An aspartate in a loop, with tyrosines for neighbours, marked this site on an L,D-TPase catalytic domain-containing protein from Cyanobacteriota. The binder was a nanobody (VHH) of 114 residues, numbered here sequentially rather than by an antibody scheme. All structures and outcomes were computed, and none was tested by experiment.

Target sequence: MLLTRGFKQSLGSLILTASVCLLPTQTIAQAPLAAVLSPTLSAQNDTIASTVRRLEKSKRRWIEIKLSSQRLIAWEGKTPVYAVLISTGKDLTPTSPGVFAIQTRDRYARMRGADYDIADVPYTMYYDGSYAIHGAYWHHNFGTPVSHGCVNVAVNHARWLFNWATIGTPVVVR

Starting nanobody: QVQLVESGGGLVQAEGSLRLSCLVSGDLFDRSSLGWYRQAPGKQREFVARIIDEDDIDYADSVRGRFTISKDNSKKTLYLQMGSLQPEDTAVYYCRLNSLGEYWGQGTQVTVSS

This is the structural model for those sequences.
Amino acid sequence: MLLTRGFKQSLGSLILTASVCLLPTQTIAQAPLAAVLSPTLSAQNDTIASTVRRLEKSKRRWIEIKLSSQRLIAWEGKTPVYAVLISTGKDLTPTSPGVFAIQTRDRYARMRGADYDIADVPYTMYYDGSYAIHGAYWHHNFGTPVSHGCVNVAVNHARWLFNWATIGTPVVVR
Amino acid sequence: QVQLVESGGGLVQAEGSLRLSCLVSGDLFDRSSLGWYRQAPGKQREFVARIIDEDDIDYADSVRGRFTISKDNSKKTLYLQMGSLQPEDTAVYYCRLNSLGEYWGQGTQVTVSS
């Protein structure tokens, strides 16, 4: 949810590219690349990997966002139960990797940014502050990163995920 | 350009029916949330019904069971079938299209007499 950005509205013209989230990119510590990997990146990758191993050994429902392939997989333990193409953040507004969980859920949410104002964003599940998994009816570019950082899902698939997931369902972005 | 043109309003007796139509010009019909809102004299505009697709329909509690929203993609037309009309349904009814931006029609008057 980006309700903190004020109330700029599009002038009724078609804007097909806007998705609803604005997020600063994560910044990696400056070190010579050849000599040192950032400890923050290595620790984050270890945390993601250990979390996935733990979830796979459990019976928990959890969501995996695969950034490189633009896919979302819904898991029950190690069993995939749903898989779809998604659209995550563009290069300038990337979707952050990490381990998260569903915080809040809205059947319809209002999302605003500098160049968009969408009042009826369906099946919205916030997992990282203002960043959410949600339905997107305003574009059909699933499989291509076009958002401002949120995870865009086709509306019918977003409905399935909304009915399947609960608050606290882990969301792993990698 | 997107234009929304409402029709079908008018005067009807209580318990009567009306069907509102909203013709949408332009290419946004299939990529939008479409809806009906209404504004009675002296009141704020209020939500009546919303449709994204046939599986994603929502109604205000005050009209659920009496009103039916639908759309015809081939005709680019949004409908509101209003049944069991009561005097408190008297309002200007507005068609709304929401996509990356928001578009409104000019409104059509519905008047329900006792």

That aspartate, the target's Asp120, began in contact with the nanobody's Ser33 (CDR1), Arg50 (CDR2) and Arg96 (CDR3). Each mutant was made from, and compared with, the best design so far, called the parent sequence. Substitutions always refer to the nanobody.

The first mutant was Ser33Tyr + Asp56Leu. Ser33 had hydrogen-bonded to the target's Asp120 and lay against Tyr137, while Asp56 in CDR2 had a hydrogen bond to Tyr123 and a salt bridge to Arg159. The takeaway was that predicted binding deteriorated sharply. No reliable pose emerged. Tyrosine may have been too large for the serine's place, and leucine could make neither of the aspartate's polar bonds.

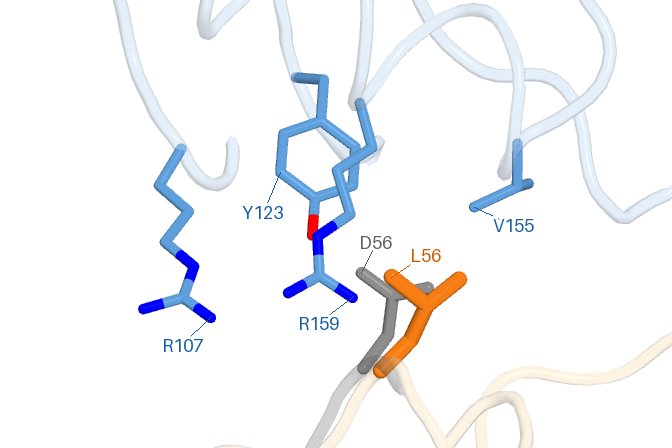
Asp56Leu near Arg107, Tyr123, Val155 and Arg159, with the old side chain in gray, the new one in orange and target residues in blue. These views use one predicted model apiece and draw its polar contacts as dashes; a bond that most other predictions lack is treated as absent in the text.

Leu28Ser + Arg50Gly changed a CDR1 leucine with no steady target contact and the arginine that lay on the target's Tyr108 and formed a salt bridge with Asp120. Predicted affinity worsened greatly. The mutant could not be placed with confidence. Losing both the charge pair and the contact with the ring was the likelier cause, though Leu28 may have supported its own loop.

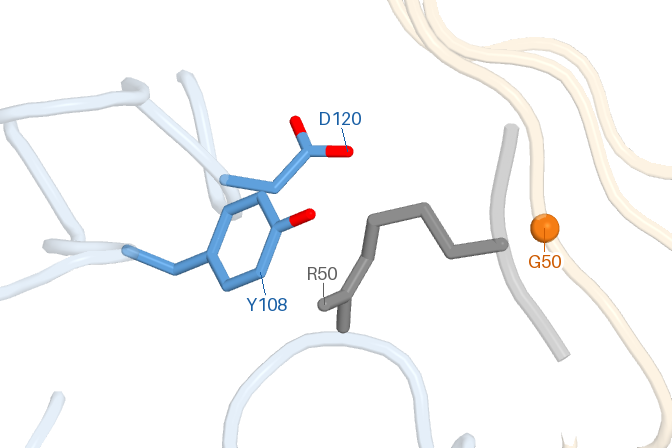
Arg50Gly with the target's Tyr108 and Asp120.

As for Ser32Asp + Ile57His, the CDR1 serine had only grazed the target's Tyr137, and the CDR2 isoleucine had only grazed Arg107. The binder was predicted to bind far worse. Its position on the target became uncertain, which such faint contacts did not explain.

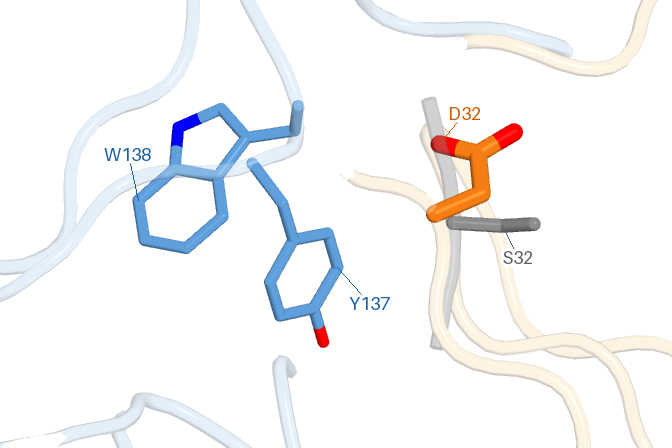
Ser32Asp near the target's Tyr137 and Trp138, with the mutant laid onto the earlier pose.

Asn98Gln + Ser99Trp altered CDR3, where Asn98 had hydrogen-bonded to the target's Tyr137 and Ser99 had brushed Ile118, Tyr137 and Trp138. Here predicted binding improved, and the mutant became the parent sequence. Gln98 hydrogen-bonded to the backbone of the target's Asp117 and rested on Ile118. Trp99 lay against Trp138 and hydrogen-bonded to its backbone. The neighbouring binder residue, Leu100, gained contact with Tyr116 and a backbone-to-backbone hydrogen bond with Asp117. The longer amide and large ring probably seated the loop more closely, though their shares could not be separated.

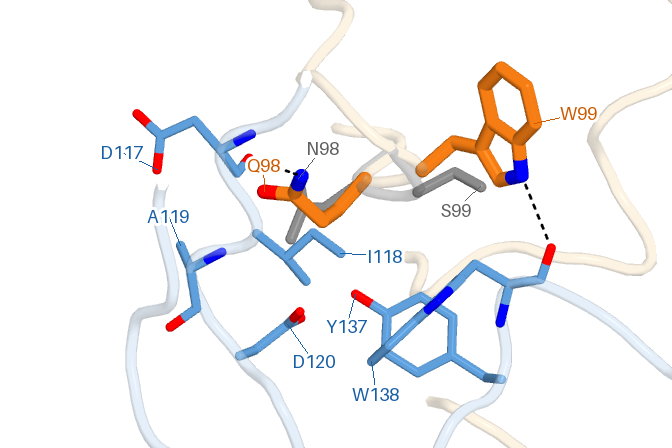
Asn98Gln + Ser99Trp with the target's Asp117 to Asp120, Tyr137 and Trp138.

Ser32Thr + Ser33Thr added a methyl group to each of the adjacent CDR1 serines. Both had been near the target's Tyr137, and Ser33 had held the hydrogen bond to Asp120. Computed affinity fell steeply. No dependable pose was found. Threonine keeps a hydroxyl, so crowding or a change in backbone preference from its branched side chain was a plausible cause.

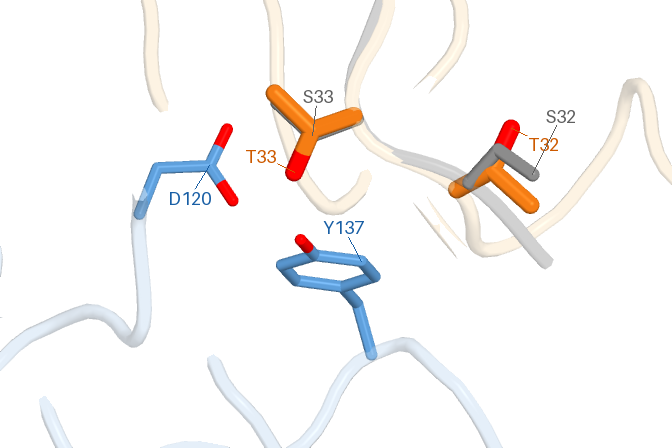
Ser33Thr + Ser32Thr near the target's Asp120 and Tyr137, with the mutant laid onto the earlier pose.

With Arg31Ile, which replaced a CDR1 arginine resting on the target's His140, the binder ended up binding worse in the prediction. Ile31 still lay against His140, so the contacts offered no clear explanation. A long, polar side chain may simply have suited this position better.

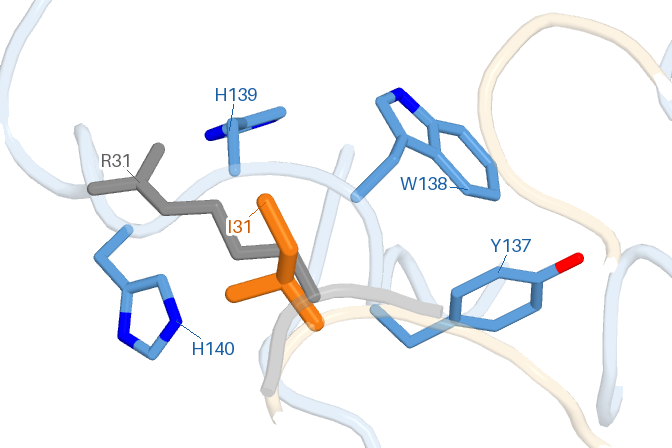
Arg31Ile beside the target's Tyr137, Trp138, His139 and His140.

Asp56Ser + Arg96Tyr replaced the aspartate that bonded to the target's Tyr123 and Arg159, along with the arginine paired with Asp120. The upshot was a large deterioration in predicted binding. The complex had no trustworthy arrangement. Neither new side chain could form a salt bridge, so charge complementarity was probably lost on both CDR2 and CDR3.

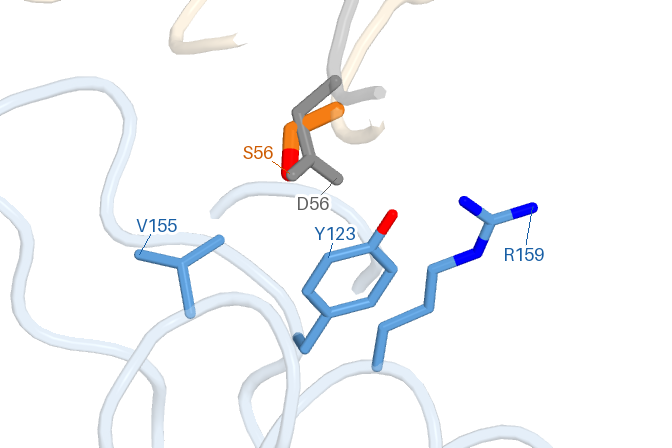
Asp56Ser with the target's Tyr123, Val155 and Arg159.

Next came Gly101Arg + Glu102Gly in CDR3. Gly101 had just reached the target's Asp117, and Glu102 had made no lasting contact. Predicted affinity improved, and both substitutions entered the parent sequence. Arg101 also only grazed Asp117, and Gly102 stayed clear of the target, so no new contact accounted for the gain. A more positive loop may have suited the nearby aspartate, or moving the glycine may have helped the loop bend.

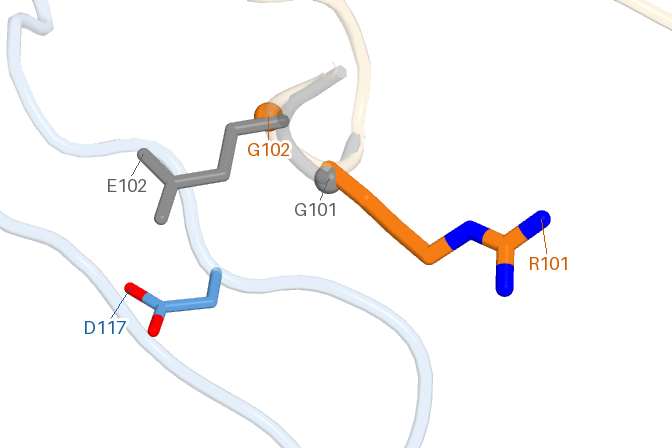
Gly101Arg + Glu102Gly with the target's Asp117.

As for Ser32Thr + Asp55Arg, Ser32 had been in faint contact with the target's Tyr137, and Asp55 in CDR2 had formed a salt bridge with Arg159. The binder was expected to bind much worse. Thr32 kept the faint contact, but Arg55 put a positive charge close to Arg159. Repulsion was the natural reading, although Thr32 had also appeared in an earlier poor mutant and could not be cleared.

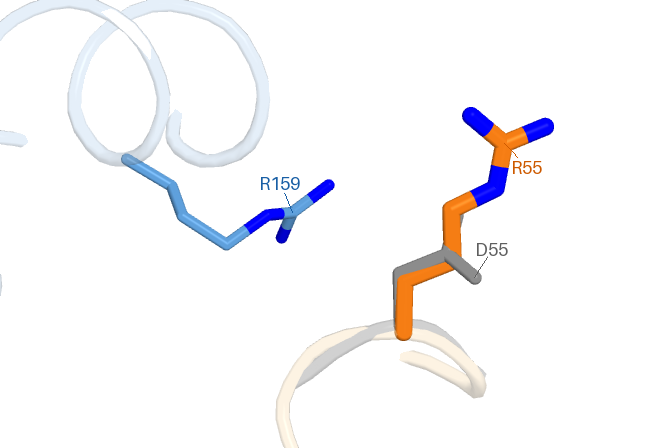
Asp55Arg near the target's Arg159, with the old binder laid onto the new pose.

Ser33Gln changed only the serine that hydrogen-bonded to the target's Asp120 beside Tyr137. The takeaway was that modelled binding deteriorated severely. No convincing pose remained. Glutamine can also donate a hydrogen bond, so its length was the likely problem, in keeping with the mutants carrying tyrosine or threonine here.

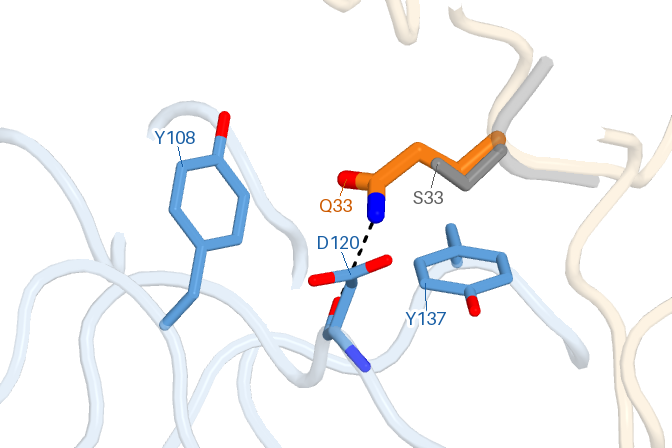
Ser33Gln among the target's Tyr108, Asp120 and Tyr137.

In Arg31Tyr + Leu100Ser, the arginine had rested on the target's His140. The leucine had lain against Tyr116, Ile118 and Trp138, with its backbone bonded to that of Asp117. Predicted affinity worsened greatly. The mutant lacked a reliable placement. Serine could in principle keep the backbone bond but could not cover that hydrophobic patch, and losing Arg31 may have added to the cost.

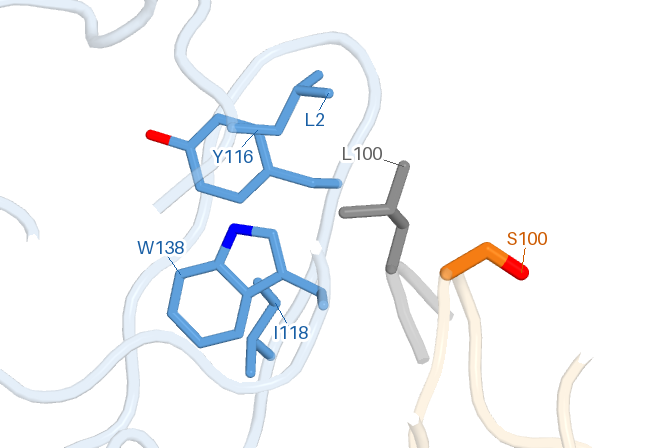
Leu100Ser with the target's Leu2, Tyr116, Ile118 and Trp138, with the mutant laid onto the earlier pose.

Arg31Ile was then made in the parent sequence that carried Arg101 and Gly102, where Arg31 still touched the target's His140. The binder ended up with far worse predicted binding. This time there was no credible pose. The direction matched the earlier result, but the contacts did not explain the larger loss.

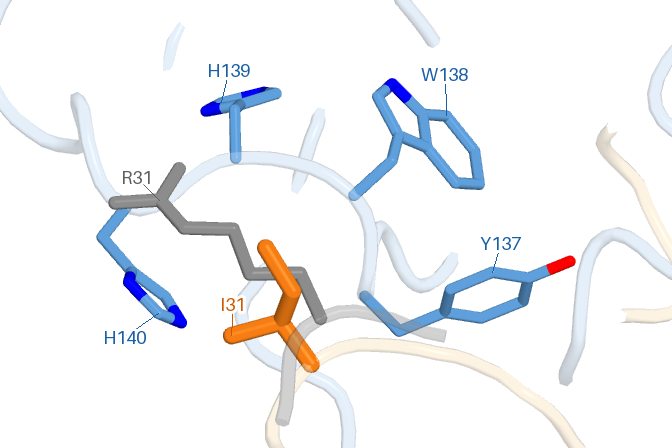
Arg31Ile near the target's Tyr137 to His140, with the mutant laid onto the earlier pose.

Arg50Leu + Asp58Met replaced CDR2 residues that both lay against the target's Tyr108, with Arg50 also forming its salt bridge to Asp120. Here predicted binding deteriorated markedly. The binder could not be positioned with any certainty. Hydrophobic side chains might suit a tyrosine ring, but neither could pair with Asp120, a loss shared with the Arg50Gly mutant.

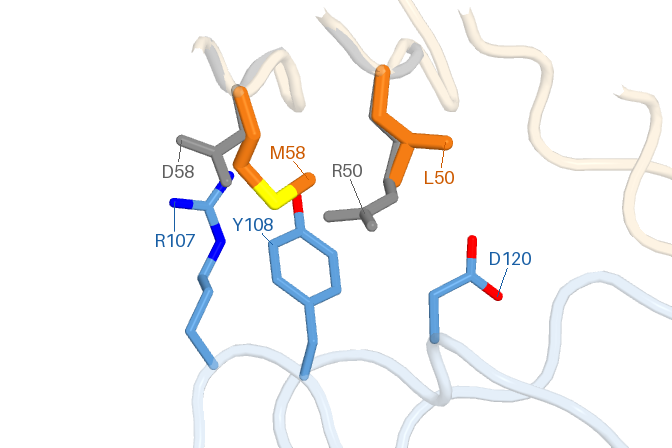
Asp58Met + Arg50Leu near the target's Arg107, Tyr108 and Asp120, with the mutant laid onto the earlier pose.

Arg101Pro replaced the CDR3 arginine that skimmed the target's Asp117. Computed affinity dropped a long way. The nanobody took a different pose, with Pro101 making no steady contact. Since glycine had been tolerated here, proline's rigid ring and missing backbone NH were likelier causes than the lost charge alone, perhaps by distorting the loop next to Leu100.

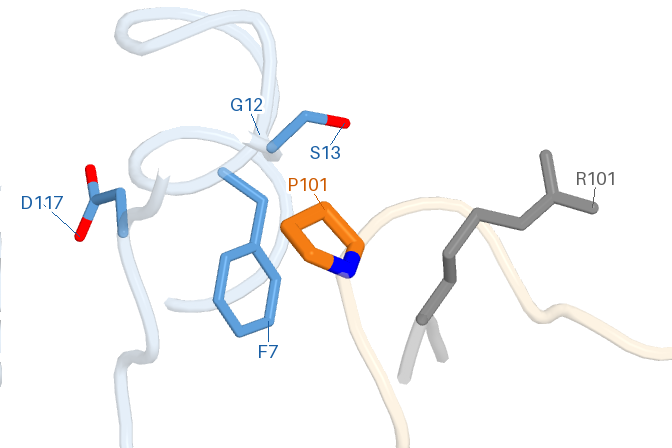
Arg101Pro with the target's Phe7, Gly12, Ser13 and Asp117.

As for Glu54Gly, the CDR2 glutamate had held no steady contact with the target. The binder was predicted to bind better, and this mutant became the parent sequence. Gly54 made no steady contact either, but the binder residues beyond it gained some. Asp56 now lay against the target's Val155, the backbone of Ile57 hydrogen-bonded to Arg107, and Asp58 rested on that same arginine. Glycine's backbone freedom probably let CDR2 settle closer.

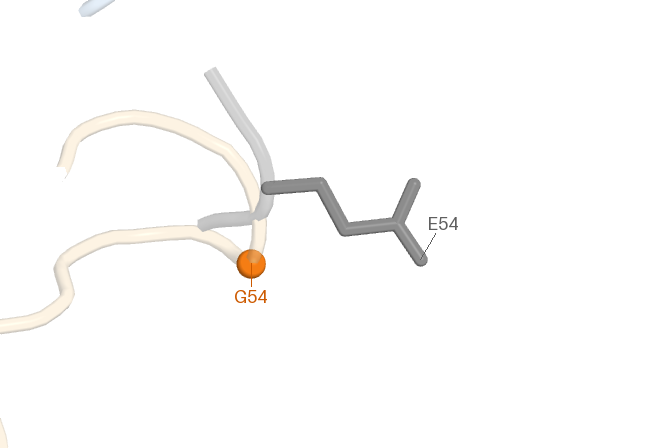
Glu54Gly, with the old binder laid onto the new pose and no target residue near enough to draw.

Ser33Met + Arg50Trp changed the serine hydrogen-bonded to the target's Asp120 and the arginine paired with it, which had also touched Tyr137 and Tyr108 respectively. The result was a steep deterioration in predicted binding. No well-defined pose survived. Bulky, largely nonpolar side chains probably crowded the aspartate while depriving it of polar partners.

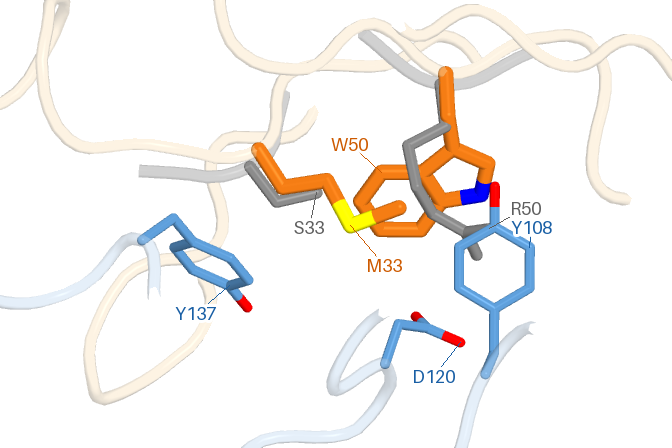
Ser33Met + Arg50Trp with the target's Tyr108, Asp120 and Tyr137.

Gln98Asn + Trp99Ser restored the starting residues at these CDR3 positions. Gln98 had bonded to the backbone of the target's Asp117 and Ala119 and touched Ile118, while Trp99 had lain on Trp138 and bonded to its backbone. Predicted affinity worsened. Asn98 hydrogen-bonded to Asp120 instead, and Ser99 made only glancing contacts. Elsewhere, the binder's Arg31 gained contact with Trp138, Asp55 a salt bridge to Arg159 and Asp56 a hydrogen bond to Tyr108. However, Asp56 left Val155, and Asp58 lost its packing and salt bridge with Arg107. The larger pair therefore seemed to help position CDR2 as well as CDR3.

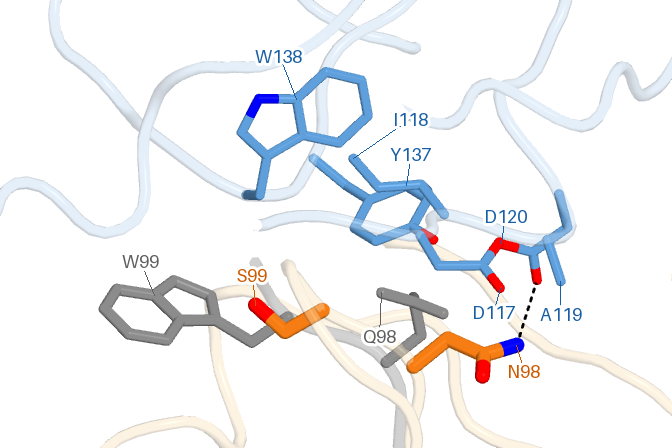
Gln98Asn + Trp99Ser with the target's Asp117 to Asp120, Tyr137 and Trp138.

The best design overall carried Glu54Gly + Asn98Gln + Ser99Trp + Gly101Arg + Glu102Gly. It was predicted to bind far better than the starting nanobody, with a confidently modelled interface.

Final nanobody: QVQLVESGGGLVQAEGSLRLSCLVSGDLFDRSSLGWYRQAPGKQREFVARIIDGDDIDYADSVRGRFTISKDNSKKTLYLQMGSLQPEDTAVYYCRLQWLRGYWGQGTQVTVSS

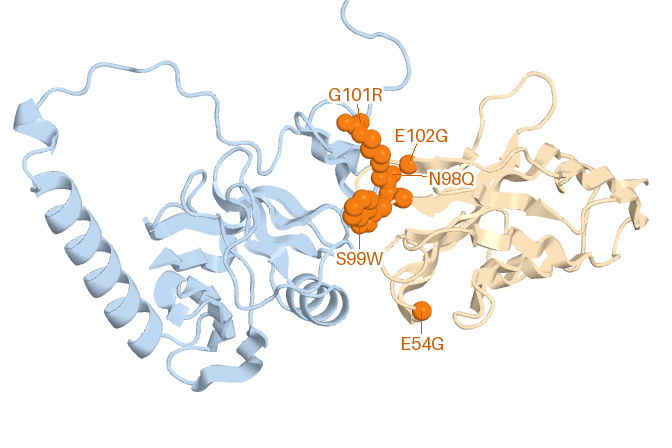
The whole final complex, with the target in pale blue, the binder in pale orange and side chains that differ from the start as orange spheres.

At the target's Asp120, the predictions favored a small hydrogen-bond donor at binder position 33 and a long, positive side chain at 50, which also covered Tyr108. Every mutant that replaced Ser33 or Arg50 fared far worse, though only Ser33Gln was tested alone. Along CDR2, they favored acidic side chains facing the target's arginines, with Asp56 reaching Arg107, Arg159 and Tyr123, and Asp58 reaching Arg107. The binder's Ile52, never varied, supplied hydrophobic contact with Pro122, Tyr137 and Val155, and glycine at 54 appeared to help the loop fit.

In CDR3, the predictions favored Gln98 to reach the target's backbone at Asp117 and Ala119, a large aromatic Trp99 against Trp138, and a hydrophobic Leu100 against Tyr116 and Trp138. Arg101 and Gly102 were favored as a pair, and arginine was preferred at 31, although none of these made a firm contact in the final model. The changes to avoid were added bulk at 33, loss of the charged partners of the target's Asp120 and Arg159, a positive charge at 55, a small polar residue at 100 and proline at 101.